The target is a bacterial peptidase A2 domain-containing protein.

Target sequence: MSVVKKYNDTPTKFDPRAPVLEIFLSSPGVAASPPTPVEALIDSGADITVIPRKFVEQFQLKLVDQLPAVGYEGVQSEKLADVYSVKVFIRDVGDYIVRVISSNDDYALIGRDIINSWDLFLRGKTGIFEVS

Starting minibinder sequence: MSDLVEIVIDFMEEQLEQNPDNPGEILEQFEEFLEEYGDYFTPEERPRFIEFFERMREEAERRERR

Predicted complex (target, then binder):
């Protein structure tokens, strides 16, 4: 099944307009909270999926690894990023268990760890995208 | 493909089962969840939550009477 959506054009947040999906996050193990929705930007520049830090606490996600953070310069950061395992539900697309890092943003980034399982069509001229 | 309504309902049923003495608190948590996140669910999905909430409220009232 495929999903066709308009780019999100929320001023100040997704400007210029962007391919954004609603995803639901939960713990991969015993659930501490019900699956909780968040907006997620489709970001092929992200190696792995990134979630808002508040969900690490909300779902009591366990630290499973640490990775060197790589900046926009391509140089490894001096700091390590904590890695968590999380379950991602995307209506009409799929369910995923992925290893993620957290950020201070209020939206998630869907990285290549998930994107590589899709056929993704970005039709920027009309502002629609398709995931199958 | 997962049915998100059923996943949420299953979570809430488990919470009610694990907290038999305080069903009202669990239902209040569910109501708060729907108030905060209801816009993420479709108009078709929302009535399913309402139906579930009413059934569980009635069950909770029965338990509290005896």
């Amino acid at each position: 099944m495929s999903v066709v959506k308009k780019y999100n054009d929320t001023p100040t947040k997704f400007d210029p307009r962007a391919p954004v999906l609603e995803i639901f996050l939960s713990s991969p193990g015993v659930a501490a909270s019900p699956p909780t929705p968040v907006e997620a930007l489709i970001d092929s520049g992200a190696d792995i999926t990134v979630i808002p830090r508040k969900f690490v606490e909300q779902f009591q996600l366990k630290l499973v690894d640490q990775l060197p953070a790589v900046g926009y310069e391509g140089v490894q950061s001096e700091k390590l990023a904590d890695v968590y395992s999380v379950k991602v539900f995307i209506r009409d697309v799929g369910d995923y268990i992925v290893r993620v890092i957290s950020s201070n943003d209020d939206y998630a980034l869907i990285g290549r760890d998930i994107i590589n399982s899709w056929d993704l069509f970005l039709r920027g001229k009309t502002g629609i995208f398709e995931v199958s | 493909m997962s049915d998100l309504v059923e996943i949420v309902i299953d979570f809430m049923e488990e919470q009610l089962e694990q907290n038999p003495d305080n069903p009202g608190e669990i239902l209040e948590q569910f109501e708060e969840f729907l108030e905060e996140y209801g816009d993420y669910f479709t108009p078709e999905e929302r009535p399913r939550f309402i139906e579930f909430f009413e059934r569980m409220r009635e069950e909770a009232e029965r338990r509290e009477r005896r």

Nothing here is measured: every structure and every effect on binding is a computed prediction.

How would Y40R and F41L change the starting binder's engagement with the target?

Prediction: Engagement weakens. Binder Y40, in helix 2, packs against target E22 and P37 and makes a backbone hydrogen bond to R91, while F41 in the next loop rests on target F24. The variant cannot be placed reliably, so its contacts are unknown, but losing two aromatic rings may cost packing. The starting design remains the running best.

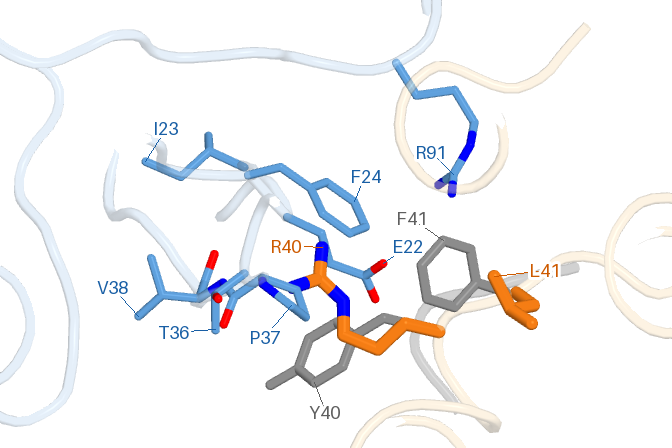
Y40R and F41L laid onto the earlier pose near target E22, F24, P37 and R91, with old side chains gray, new ones orange and target residues blue. In every panel, a dashed line is a polar contact in that particular model; the text follows the consensus of the predictions, so the two can differ.

What is your best estimate of whether I7F and V8I, in helix 1, strengthen, weaken or preserve binding?

Prediction: They strengthen it, by this estimate. Binder F7 keeps isoleucine's contacts with target P35 and F89 and also reaches K87, while I8, like valine, lies against P35. Larger nonpolar side chains probably cover this patch better, though neither can take the credit alone. Both substitutions enter the running best.

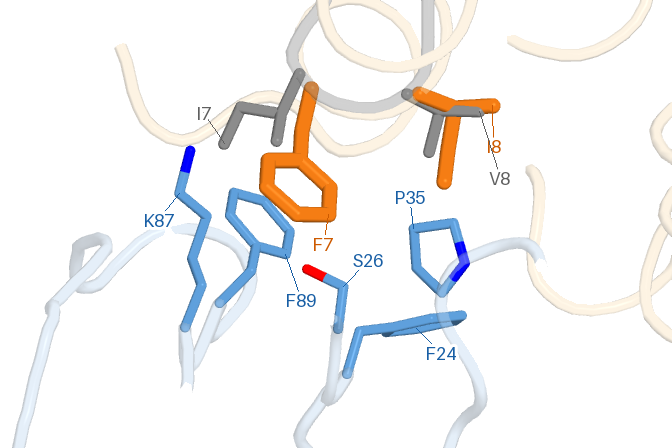
I7F and V8I near target P35, K87 and F89, with the old binder laid onto the new pose.

Does binding get worse or better with F33V and E45D?

Prediction: Much worse, most likely. Binder F33, in helix 2, spans target F24 and P34, and E45, in helix 3, forms a salt bridge with target R91. No dependable pose emerges for the variant; the shorter replacements may fall short of these partners. Neither is kept.

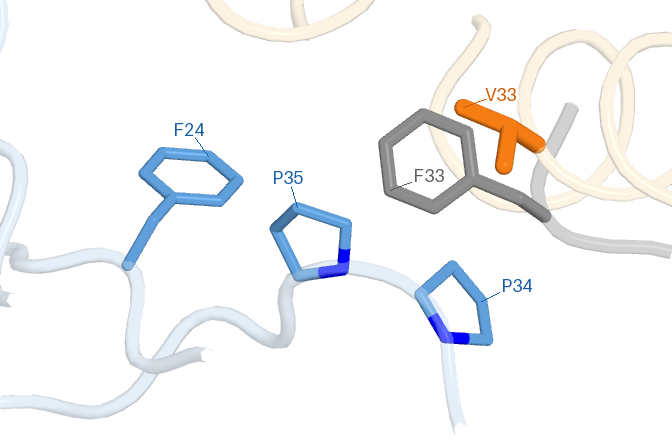
F33V near target F24, P34 and P35.

If the running best acquires S2P and F11Y, which way does binding move?

Prediction: Downward, most likely. Binder S2, in the opening loop, hydrogen bonds to the backbones of target D92 and G94, whereas proline, with no backbone NH to donate, only grazes target F89. In helix 1, Y11 gains a hydrogen bond to the target S33 backbone but gives up F11's contact with S26. The lost loop bonds may outweigh that gain, and the pair is dropped.

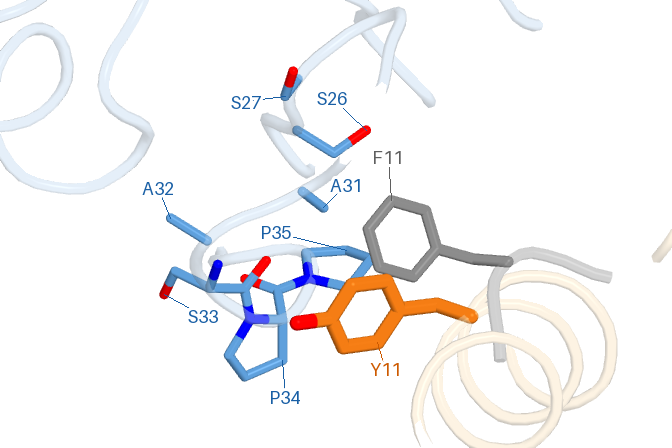
F11Y near target S26, A31, S33, P34 and P35.

How would S2E and F11R alter engagement?

Prediction: It stays about the same. Binder E2 preserves the backbone bond with target D92. R11 keeps only P35 among phenylalanine's target partners and brings a positive charge close to target K87. Since the pair is tolerated, the ring at position 11 seems dispensable. The running best stands.

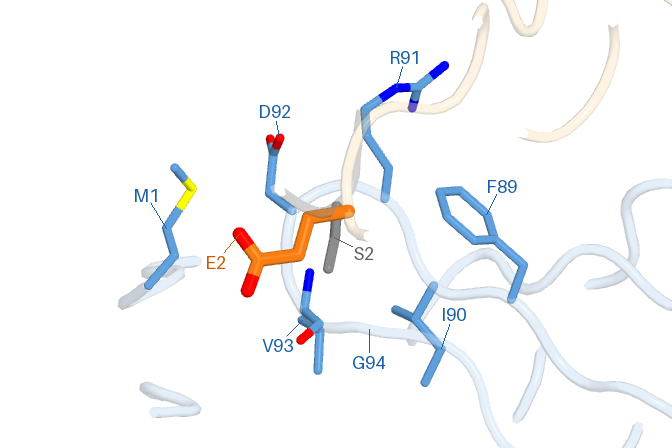
S2E near target F89, D92, V93 and G94.

Would you expect D3A and F7D to strengthen, weaken or preserve binding?

Prediction: They weaken it greatly, by this estimate. Binder D3, in the opening loop, only brushes target F89, but F7 packs against target P35, K87 and F89. The variant has no trustworthy pose. A short, charged aspartate on this largely nonpolar patch is the likelier cause, and both substitutions are discarded.

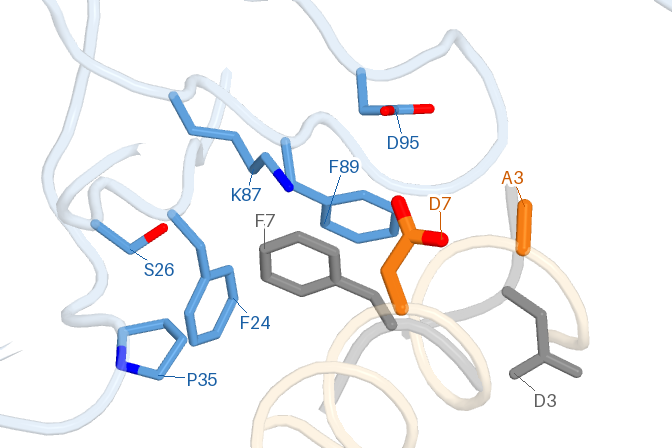
F7D and D3A laid onto the earlier pose near target P35, K87 and F89.

Is binding worse or better in the variant with L4K and F41D?

Prediction: Far worse, most likely. Binder L4, in helix 1, sits against target F24, F89 and R91, and F41 now makes only a glancing contact with R91. The variant's placement is uncertain, but lysine would plausibly bury a charge between two rings and beside an arginine. The running best is unchanged.

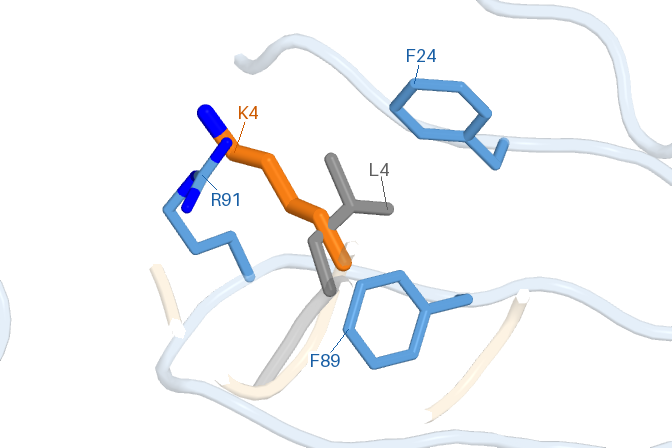
L4K laid onto the earlier pose near target F24, F89 and R91.

Suppose the running best acquires F7M and I8T: where does binding go?

Prediction: Down, most likely. Binder M7 holds target P35 but loses the ring's contacts with K87 and F89, and the smaller, polar T8 scarcely reaches P35. The pose shifts, and binder S2 loses its backbone bond with target D92. Thinner nonpolar packing is a reasonable explanation, so F7 and I8 stay.

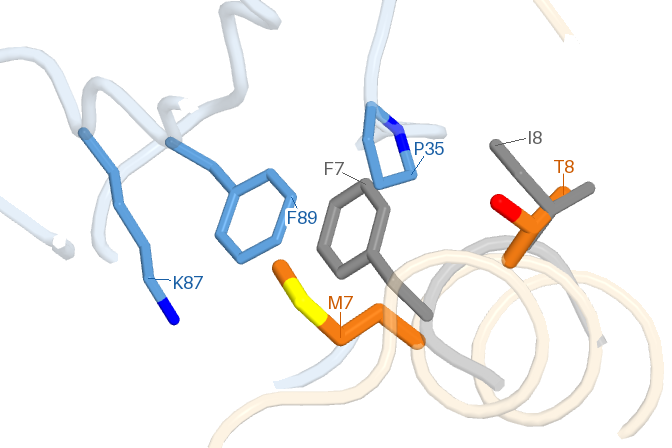
F7M and I8T near target P35, K87 and F89, with the old binder laid onto the new pose.

How would F11E and F30Y change the binder's hold on the target?

Prediction: The hold becomes much stronger. Binder F11 packs on target S26, A31, P34 and P35; E11 keeps P35 and adds a hydrogen bond to S26 and a salt bridge with K87. In helix 2, Y30 covers target P34 and P35 as phenylalanine does. Binder Q15 also moves its hydrogen bond from the backbone of target A31 to that of S33. Glutamate's polar pairing is the most visible explanation, although this step cannot separate the two substitutions. Both join the running best.

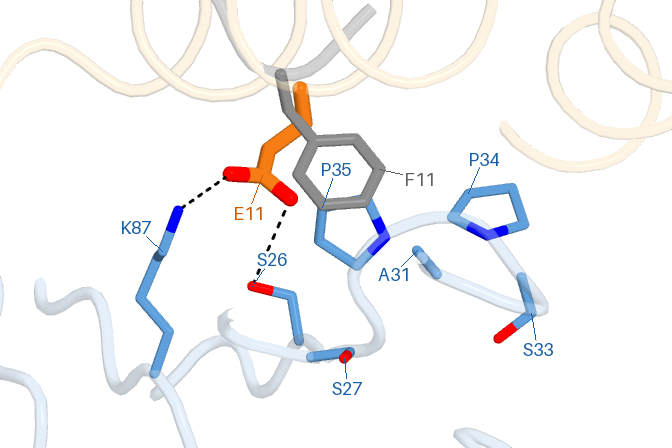
F11E near target S26, P35 and K87.

By your estimate, do Y37N and I50Q strengthen, weaken or preserve binding?

Prediction: They weaken it. Binder Y37, in helix 2, lies across target T36 and P37, while the smaller N37 reaches only P37. Binder Y40 also loses contact with target F24. Position 50, in helix 3, has no lasting target contact in either form, though it could affect the binder's fold. Neither is carried forward.

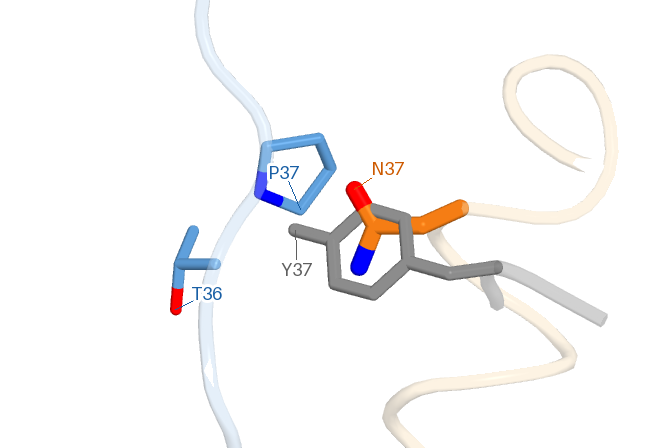
Y37N near target T36 and P37.

Can you tell whether D3P and N19F make binding worse or better?

Prediction: Much worse, most likely. Binder loop residue 19 has no steady contact as asparagine and meets target V30 as phenylalanine. P3 skims target F89 just as aspartate does, but binder S2 loses its bond and packing with target D92, and I8 leaves target P35. Proline may distort the opening loop at a cost the new contact cannot repay. The pair is dropped.

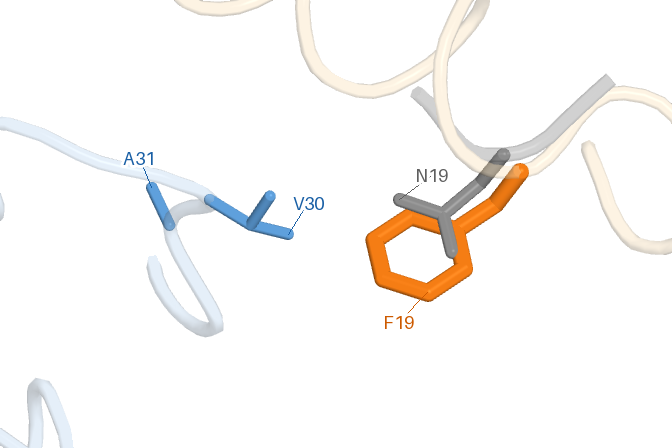
N19F near target V30 and A31.

If L4W and E11Y enter the running best, in which direction does binding move?

Prediction: Sharply downward, most likely. Binder W4 touches the same target residues as leucine: F24, F89 and R91. Y11 packs more widely than glutamate and hydrogen bonds to the backbones of target S27 and S33, but gives up the S26 hydrogen bond and K87 salt bridge. The backbone bond between binder S2 and target D92 also disappears. Broader contact apparently does not replace these pairings, and the running best stands.

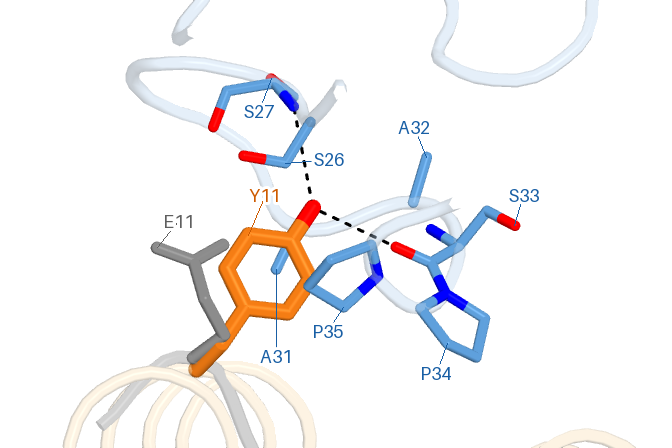
E11Y near target S26, S27, S33 and P35.

How would L4W together with F33E affect engagement?

Prediction: It weakens greatly. Binder E33 keeps target P34 and hydrogen bonds to T36 but loses F24, and binder D39 ends up near the like-charged target E22. W4 again retains leucine's partners, and again binder S2 loses its bond with target D92, suggesting that tryptophan's bulk displaces the opening loop. Neither substitution is kept.

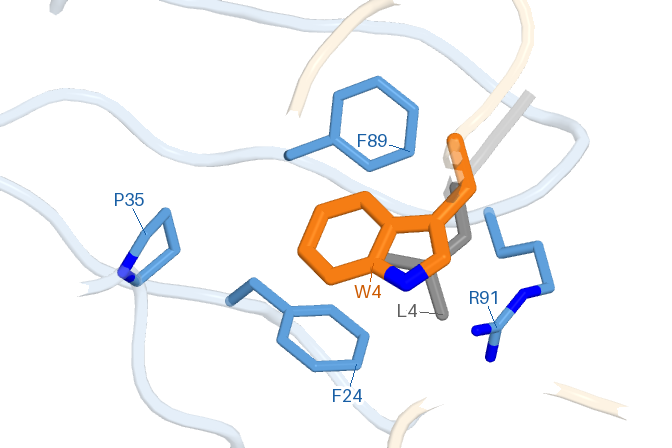
L4W near target F24, F89 and R91.

What would you estimate for F33H and Y40F: stronger, weaker or preserved binding?

Prediction: Weaker, by this estimate. Binder H33 retains target P34 but not F24. F40 keeps tyrosine's packing and backbone bond, but without the hydroxyl it cannot hydrogen bond to target E22. Binder Y37 also trades target T36 and P37 for F24 and the P35 backbone. Any of these changes could contribute, and F33 and Y40 stay.

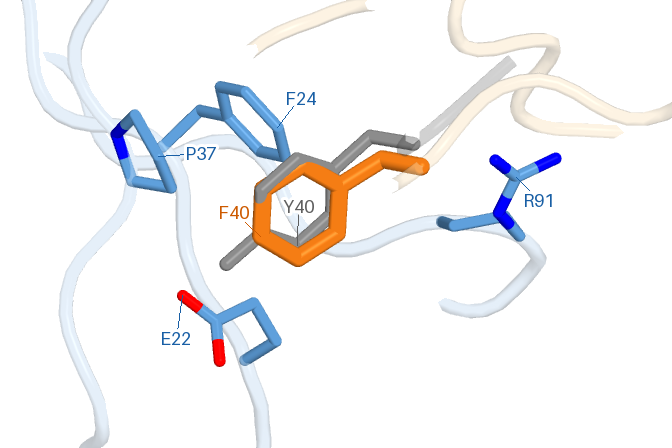
Y40F near target E22, F24, P37 and R91.

Does the variant with F7L and Q29Y bind worse or better?

Prediction: Far worse, most likely. Binder Q29, in helix 2, hydrogen bonds to the backbone of target A32 and packs on P34, while F7 spans target P35, K87 and F89. The variant yields no reliable pose. Leucine may cover too little, or tyrosine may be unable to reproduce the amide's bond. Both are discarded.

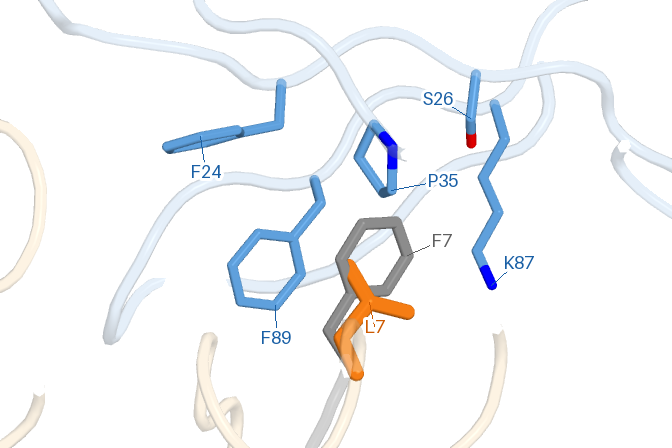
F7L near target P35, K87 and F89.

Imagine the running best with L4V and F7M: which way does binding go?

Prediction: Steeply down, most likely. The shorter binder V4 keeps target F24 and F89 but loses R91. M7 touches target F24, P35 and F89 but loses K87, and binder F33 and Y40 both leave F24. Nonpolar character alone seems insufficient here without the right shape. L4 and F7 remain.

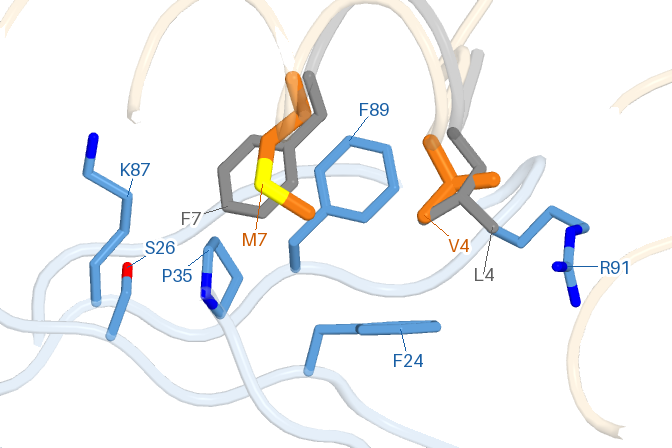
F7M and L4V near target F24, P35, K87, F89 and R91.

How would Y30F and Y40H change engagement with the target?

Prediction: Engagement weakens. Binder F30 still covers target P34 and P35, though neighboring Q29 loses its bond to the target A32 backbone. H40 preserves the hydrogen bond to target E22, but its smaller ring misses F24. Together with the Y40F variant, this suggests that tyrosine suits position 40 by offering both reach and a polar tip. The pair is dropped.

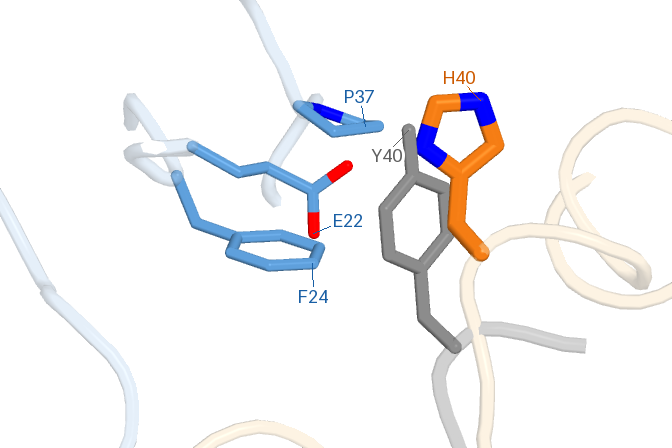
Y40H near target E22, F24 and P37.

Do you estimate that L4V and E11D strengthen, weaken or preserve binding?

Prediction: They weaken it greatly, by this estimate. Binder V4 keeps all of leucine's partners this time, though binder F33 and Y40 again leave target F24. D11 has glutamate's charge but is one carbon shorter, and it touches target P35 without bonding to S26 or K87. Length therefore seems to matter along with charge, although valine may share the blame. Neither is kept.

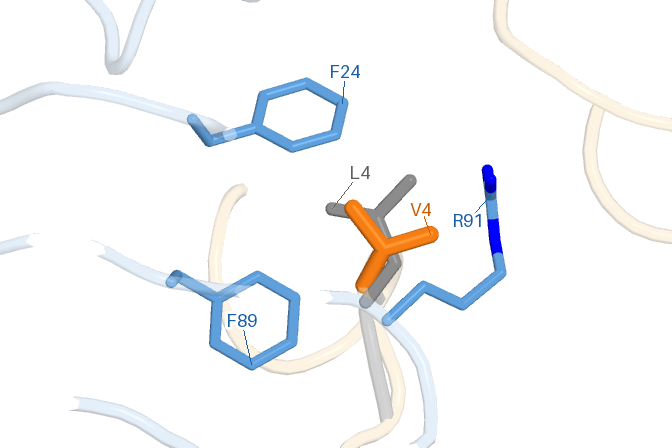
L4V near target F24, F89 and R91.

Will binding be worse or better with E11I and Y30L?

Prediction: Much worse, most likely. Binder I11 packs on target P35 but can neither hydrogen bond to S26 nor pair with K87. L30 has no consistent target contact, where tyrosine covers P34 and P35. New contacts from binder M12 to target P34 and binder E14 to target V30 apparently do not compensate. The running best is unchanged.

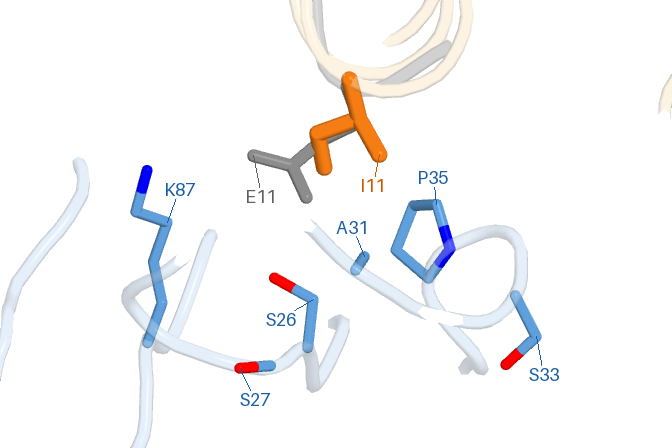
E11I near target S26, P35 and K87.

The best design overall carries I7F, V8I, F11E and F30Y. It is predicted to bind far better than the starting design, with a confidently modelled interface.

Final sequence: MSDLVEFIIDEMEEQLEQNPDNPGEILEQYEEFLEEYGDYFTPEERPRFIEFFERMREEAERRERR

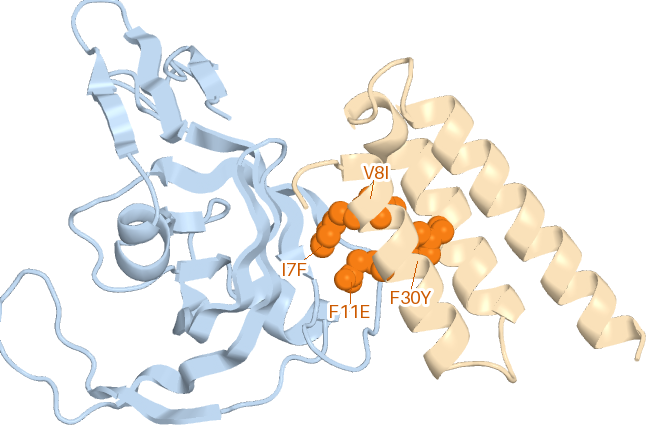
The final complex, with the target pale blue, the binder pale orange and the side chains that differ from the start as orange spheres.

The predictions favor a binder that covers the target's exposed rings with well-fitted nonpolar side chains, though paired substitutions make each position's share an inference. In helix 1, that means leucine at 4 against target F24 and F89, phenylalanine at 7 across P35, K87 and F89, and isoleucine at 8 on P35. In helix 2, it means aromatic rings: tyrosine at 30 on target P34 and P35, phenylalanine at 33 on F24 and P34, and tyrosines at 37 and 40 around P37.

Around that packing, the favored design places polar groups where they can reach a partner. Binder E11 meets target S26 and K87, the Y40 hydroxyl meets target E22, and binder E45 pairs with target R91. Binder Q15 and Q29 bond to the backbone of the target loop at S33 and A32, and binder S2 pairs its backbone with target D92.

The predictions argue against charge at binder positions 4, 7 and 33, smaller replacements for the interface rings of helix 2, valine or tryptophan at 4, and proline in the opening loop. They also disfavor trading glutamate at 11 for a shorter acid or an uncharged side chain, even one that touches more of the target.